Engineer: A phenylalanine sits on one of the target's strands, with helices and loops around it. The protein is a bacterial hydrogenase maturation protease, and the binder is an 80-residue miniprotein.

Target: MGLVVKIEDLLHQKTCIVGMGNYLKRDDAAGLFVVEGLKKRGVPGGVILMNVEDVPENYAYQIAELDCDNVLIVDAVQSGGEVGSVLFGRLCEMEEIAGDYSTHKLSLALTGKILEKYHKKVWLLGIEVRDTGFGAGLSNEVNQSVRLICDLIVDYITEDQKEPVYEH

Starting binder: SDDEDDADAKALGLSPEDRREYKRLKKDIMRRVIDIDPEELMDPDWIELNASIAAKMANRGITLEGLRQLVAALKAFAAR

Computed backbone of the complex, before any changes:
């Protein structure tokens, strides 16, 4: 039984948040919209934001060279859950527990192996999707989850950065 | 974003104080879902609860009491 790490704890460490998906495949763009939403809100320094679209493996060595200990991949998943459902965990554990959890499983597995070889801890924030047909824009359920995820992440980062000054 | 959530809360006739609680509850629900232990992800009870949360959160007309019930259900699951 592995030690549970919460996303808040992750965000208080050096973290790169990587969005993936395809802007022309409806809900498949969910991860891209999370990163874009974070960019629009303005994230204080210390968190690196990247969109790698549907080719995260092309960025694996670039990410491995970044000054971060943790890589949070945000991606659309199809794990049998209801559209808009959200899950979080260590990528390697997800591969052991769920078979076809991501619309980009092979690309994630390769990227994860490269990053873990370079001593990065790789985490998945998955958003359950259904509509990945040709077209732009997210379904209502997925859009709601994306907005709440962005708001939550910003709260954790800014709250920590803005805590009261202590005597030193 | 906050603008769309605020519009939903206004459409329900919520006071400014209740609108803040409405938005807070939505974020608390998301936090609790994200914090679930990975080993619970394949538990049938979790799968059913998580699906119910997603469907109800997508309902733009969900009430403040509805959100409180979702938080209570998440707390009950964690306490089992």

Analyst: All structures and binding outcomes here are computed predictions, not experimental measurements. The starting binder, which has no reliable docked position, is our reference until a variant displaces it.

Engineer: What does Ala51Phe do in the binder's third helix?

Analyst: It underperforms in silico. The aromatic ring adds hydrophobic surface, but the binder still finds no dependable placement.

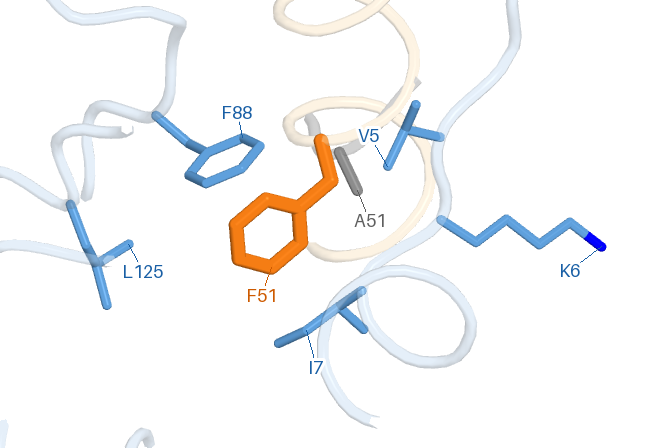
Ala51Phe near target Ile7 and Phe88, with the old binder overlaid on the new pose, old side chain gray, new orange and target blue. In every panel, a dashed line is a polar contact in that particular model; the discussion ignores those that don't recur across predictions.

Engineer: And Lys26Tyr in the second helix, with Met42Gln in the following loop?

Analyst: The pair underperforms in silico. One swap removes a charge and the other adds polarity, and docking stays uncertain.

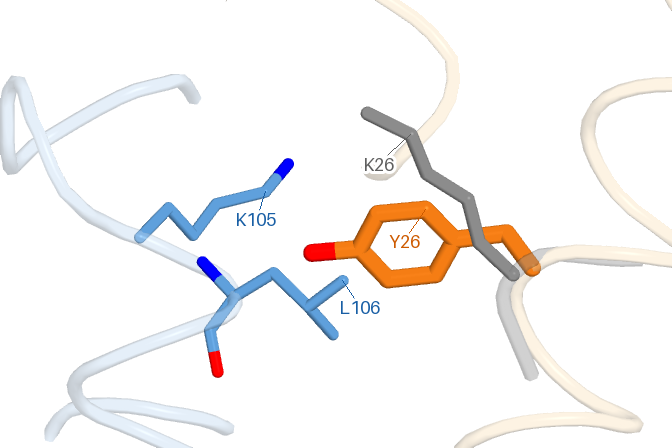
Lys26Tyr near target Lys105 and Leu106, old binder overlaid on the new pose.

Engineer: Asp5Ser in the first helix, with Asp35Trp in the second?

Analyst: This also underperforms in silico. Shedding these negative charges yields no trustworthy interface to interpret.

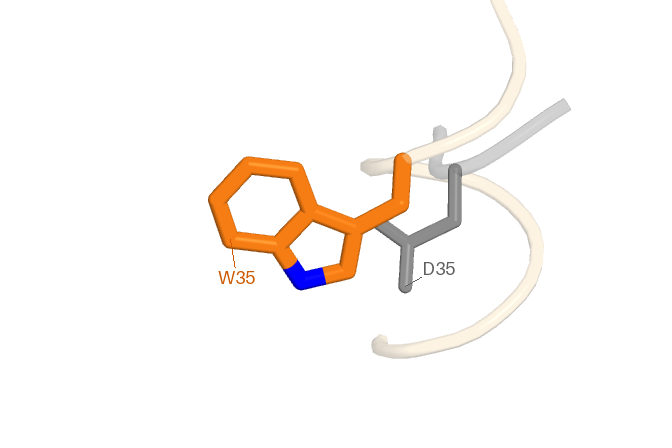
Asp35Trp, old binder overlaid on the new pose, with no target residue close enough to draw.

Engineer: What about Ile34Lys with Asp35Leu?

Analyst: In silico, it underperforms. The neighbors trade hydrophobic and charged character, and the binder remains unplaced.

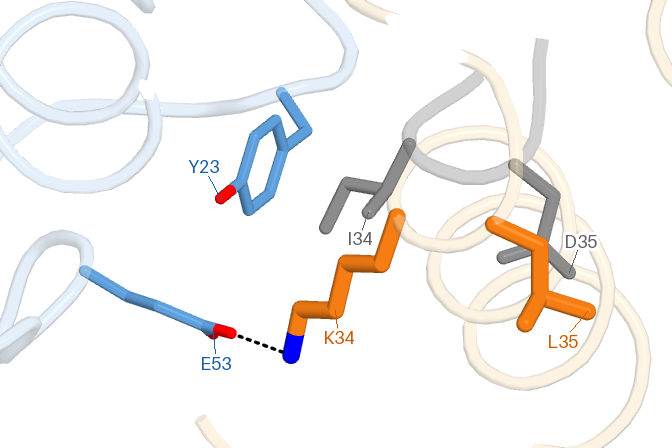
Ile34Lys and Asp35Leu near target Tyr23 and Glu53, old binder overlaid on the new pose.

Engineer: Lys26Trp with Ile34Phe?

Analyst: That round underperforms in silico too. Large rings on the second helix settle no pose, so contacts cannot explain it. The start remains the reference.

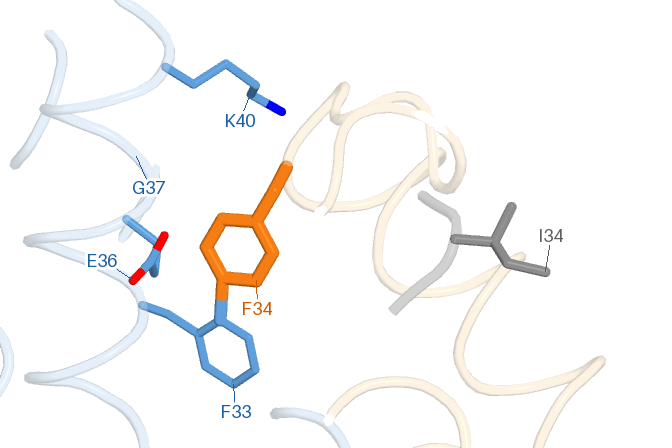
Ile34Phe near target Phe33 and Lys40, old binder overlaid on the new pose.

Engineer: Asp37Ala in the second helix, with Met42Arg?

Analyst: Together they outperform the start in silico and form the new reference. A credible pose appears, with Arg42 hydrogen-bonding to the backbone of target Glu96 and resting against Ile97. Ala37 makes no consistent contact. More positive charge plausibly suits this acidic stretch, though neither swap is isolated.

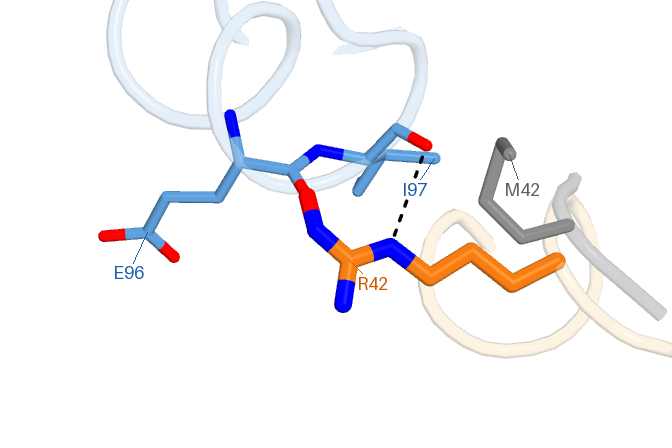
Met42Arg beside target Glu96 and Ile97.

Engineer: On that background, Ala51Asn?

Analyst: It outperforms the reference in silico by a wide margin and is kept. Alanine only grazes target Glu82, whereas asparagine lies against Gly81 and Glu82 and hydrogen-bonds to the latter's backbone. A compact amide seems suited to this loop, offering a bond that neither alanine nor phenylalanine side chains can make.

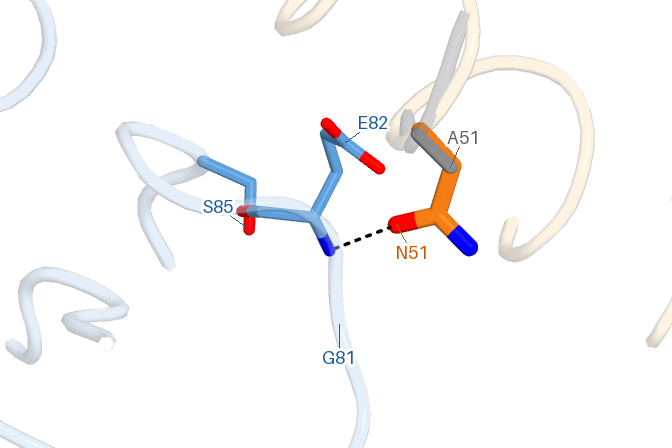
Ala51Asn with target Gly81, Glu82 and Ser85.

Engineer: Asn50Glu with Asn51Asp?

Analyst: The pair underperforms badly in silico, and the pose becomes unreliable. In the reference, Asn50 brushes target Ser85 and Val86, while Asn51 holds the loop. Carboxylates cannot donate hydrogen bonds as amides do, and target Glu82 may repel them.

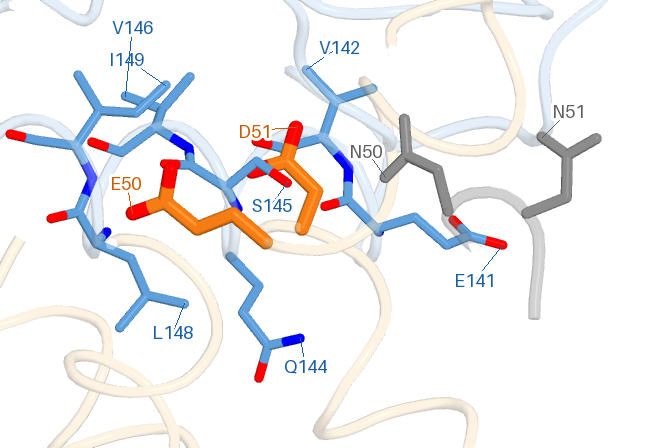
Asn50Glu and Asn51Asp overlaid on the earlier pose, near target Glu141, Gln144 and Ser145.

Engineer: Arg60Asn, in the loop after the third helix?

Analyst: It underperforms in silico. Arginine just reaches target Asn140, and the shorter asparagine has no steady partner. Reach or charge may matter, but so faint a contact explains little.

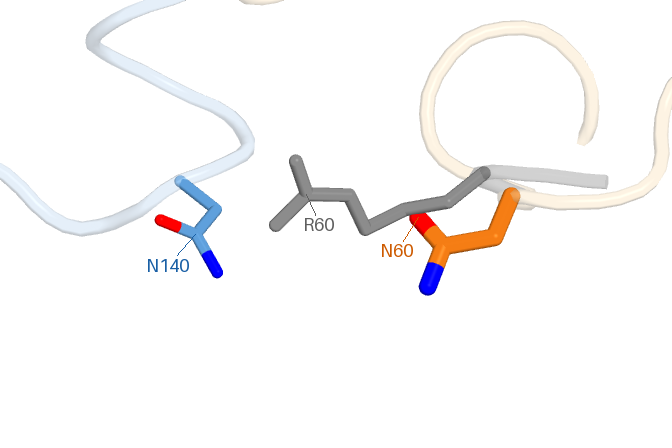
Arg60Asn with target Asn140.

Engineer: Lys23Thr in the second helix, with Arg60Ala?

Analyst: This underperforms heavily in silico. Lys23 lightly touches target Asp151 in the reference. With both positive side chains gone, docking is uncertain, perhaps because attraction to the acidic target weakens.

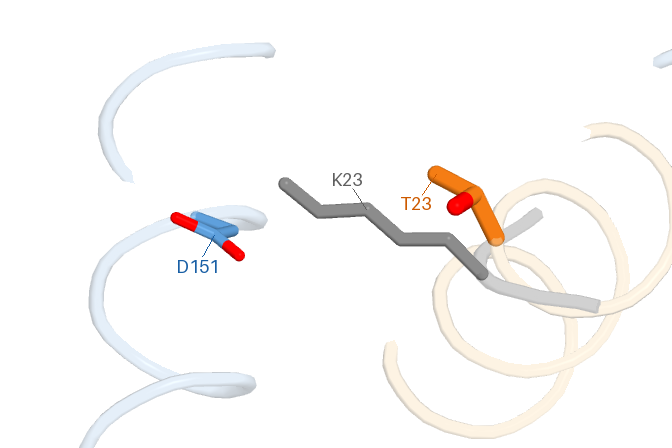
Lys23Thr overlaid on the earlier pose, near target Asp151.

Engineer: Pro38Glu in the second helix, with Met57His in the third?

Analyst: In silico it underperforms by a lot, losing the pose. Pro38 skims target Ile97, and Met57 bonds through its backbone to Gln144. Histidine retains that backbone, so side-chain fit or the added charge at 38 could be responsible.

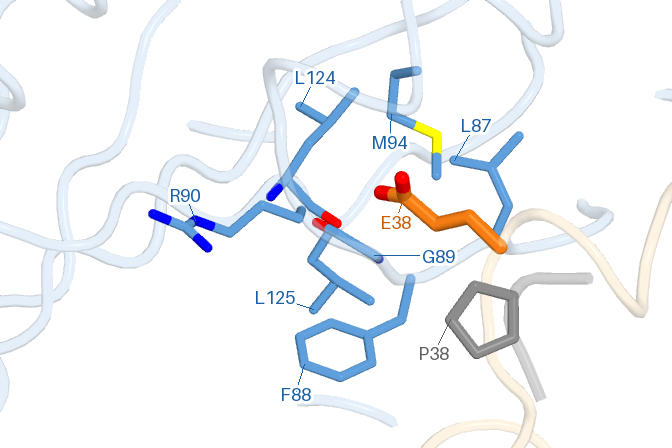
Pro38Glu overlaid on the earlier pose, near target Phe88 and Met94.

Engineer: Val33Met in the second helix, with Arg42Leu?

Analyst: It underperforms sharply in silico, although it still docks. Position 33 shifts from target Val86 to Ser85, and binder Leu41 gains contact with Leu87. Leu42 still meets Ile97 but cannot hydrogen-bond to Glu96, which may account for part of the decline.

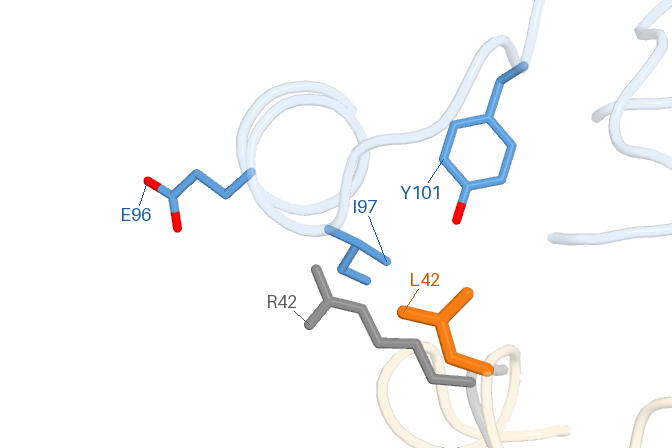
Arg42Leu with target Glu96, Ile97 and Tyr101.

Engineer: Leu41Trp in the loop, with Ala54Tyr in the third helix?

Analyst: The combination underperforms in silico. Tryptophan keeps leucine's contacts with target Met94 and Ile97, adding Leu87, Phe88 and Ala98. Tyrosine adds Gly84 to alanine's Glu82 and Ser85. However, binder Asn51 leaves Gly81, Ala55 leaves Glu82 and Ala58 leaves Glu141, suggesting the bulk displaces the third helix.

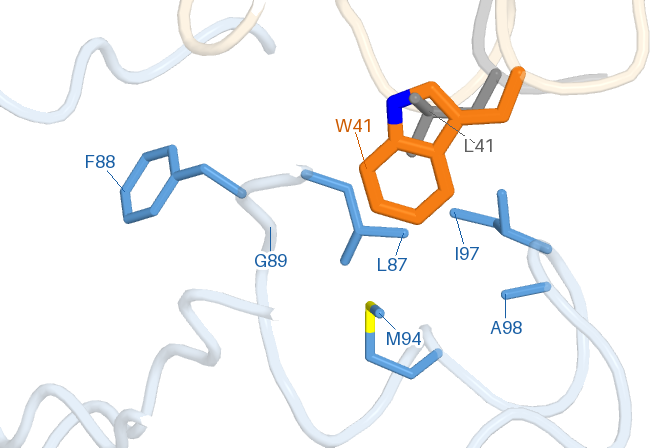
Leu41Trp among target Leu87, Phe88, Met94 and Ile97.

Engineer: Asp8Asn in the first helix, with Asp35Thr?

Analyst: It underperforms markedly in silico, with no dependable pose. Asp8 only grazes target Gln144, but Asp35 lies against Lys6, so a favorable charge pairing may be lost.

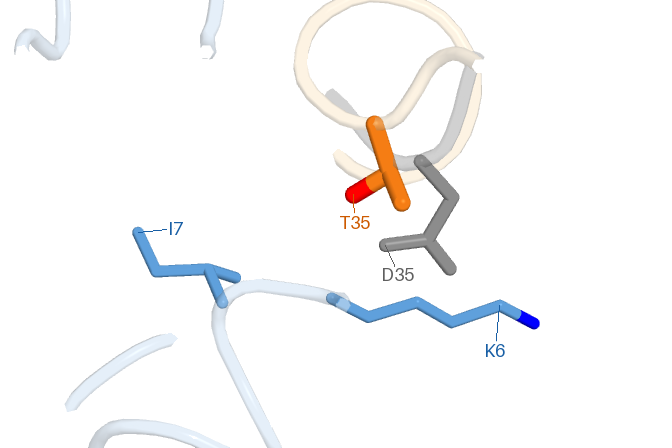
Asp35Thr overlaid on the earlier pose, near target Lys6 and Ile7.

Engineer: Lys26Glu with Met30Phe, both in the second helix?

Analyst: They underperform severely in silico, and docking turns uncertain. Lys26 hydrogen-bonds to target Gln144 and leans on Leu148. Met30 nestles among Val86, Ser145, Leu148, Ile149 and Leu152. A rigid ring may fit there less well than flexible methionine, and the charge reversal could hurt too.

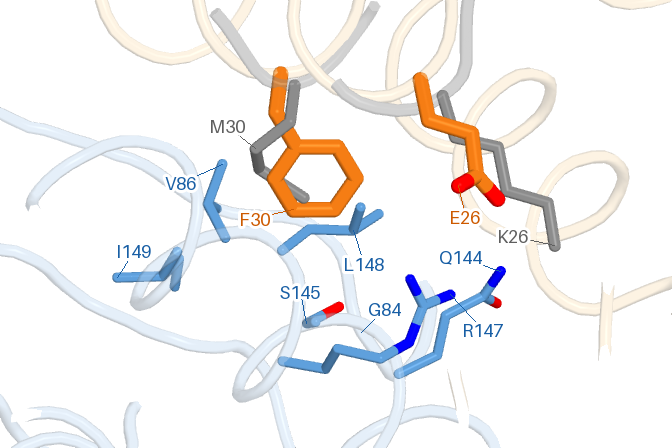
Lys26Glu and Met30Phe with target Val86, Gln144, Leu148 and Ile149.

Engineer: Arg31Trp in that helix, with Met57Lys?

Analyst: Here the variant greatly underperforms in silico. Arg31 lies along target Leu152 and Tyr156, and Met57 bonds to Gln144, but the variant has no reliable placement. Both replacements of Met57 are more polar, though each comes with another swap, so blame is unclear.

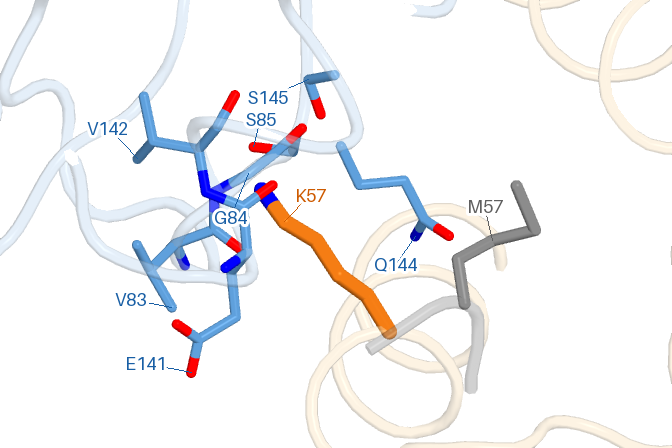
Met57Lys overlaid on the earlier pose, near target Val83, Glu141 and Gln144.

Engineer: Ala54Glu alone?

Analyst: It underperforms in silico by a large margin. Glutamate adds target Val83 and Gly84 to alanine's Glu82 and Ser85, and binder Glu4 meets Arg147. But binder Lys26 loses Gln144 and Leu148, Leu41 loses Met94, and Asp2 and Asp5 approach the like-charged target Asp151. As with tyrosine, a larger residue here seems to shift the binder.

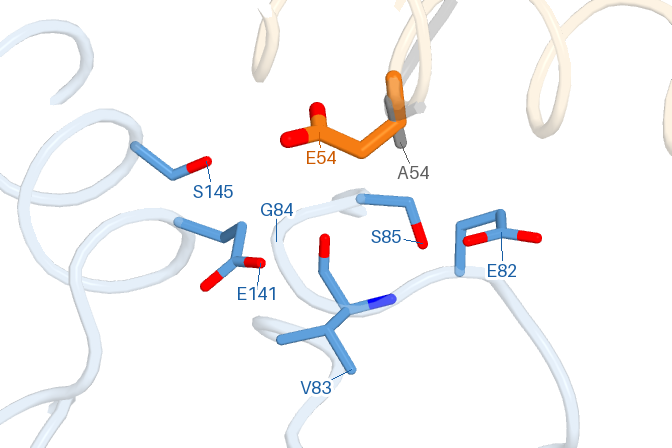
Ala54Glu with target Glu82, Val83, Gly84 and Ser85.

Engineer: Ile29Val in the second helix, with Glu40Asn in the loop?

Analyst: This outperforms the reference in silico and replaces it. Neither position touches the target consistently, before or after. Elsewhere, binder Asp5 gains a salt bridge to target Arg147, and Ala37 and Pro38 settle against Phe88. The effect looks indirect, and the contacts do not reveal its cause.

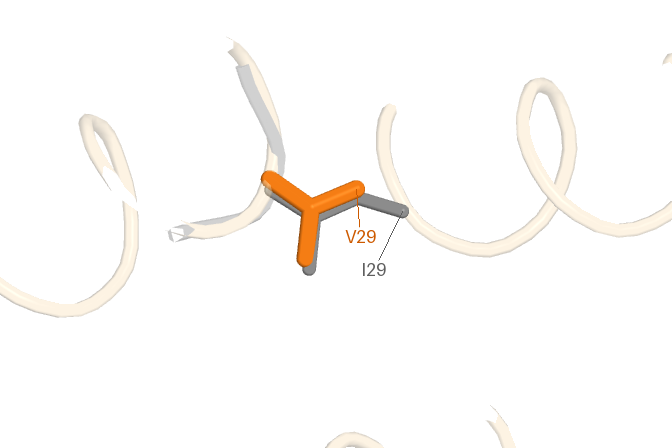
Ile29Val, with no target residue close enough to draw.

Engineer: Which design is best overall?

Analyst: That one, carrying Ile29Val, Asp37Ala, Glu40Asn, Met42Arg and Ala51Asn. It far outperforms the start in silico, with a confidently predicted interface.

Final binder: SDDEDDADAKALGLSPEDRREYKRLKKDVMRRVIDIAPENLRDPDWIELNNSIAAKMANRGITLEGLRQLVAALKAFAAR

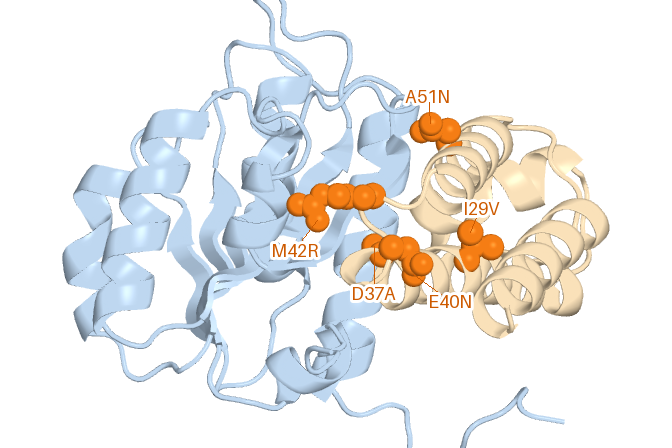
The final complex, target pale blue and binder pale orange, with side chains changed from the start as orange spheres.

Engineer: So what does this target want from a binder?

Analyst: The predictions favor a hydrophobic center. Binder Met30 meets target Val86, Leu148 and Ile149, while Ile34 meets Ile7, Val86, Phe88 and Leu125. Compact Ala37 and Pro38 cover Phe88, and Leu41 sits against Met94 and Ile97.

Around that center they favor complementary charges: binder Asp5 with target Arg147, Lys27 with Asp155, and Arg42 with Glu96. Long side chains also serve, with binder Lys26 reaching Gln144 and Arg31 lying along Leu152 and Tyr156.

On the third helix, they favor neutral amides at 50 and 51 for the target backbone at Val86 and Glu82, small alanines at 54 and 55, and retaining Met57 beside Gln144. They disfavor acids or bulk facing the Glu82 loop, and removing Arg60. Many of these preferences rest on paired swaps or modelled contacts alone, with the clearest evidence supporting asparagine at 51 and alanine over glutamate at 54.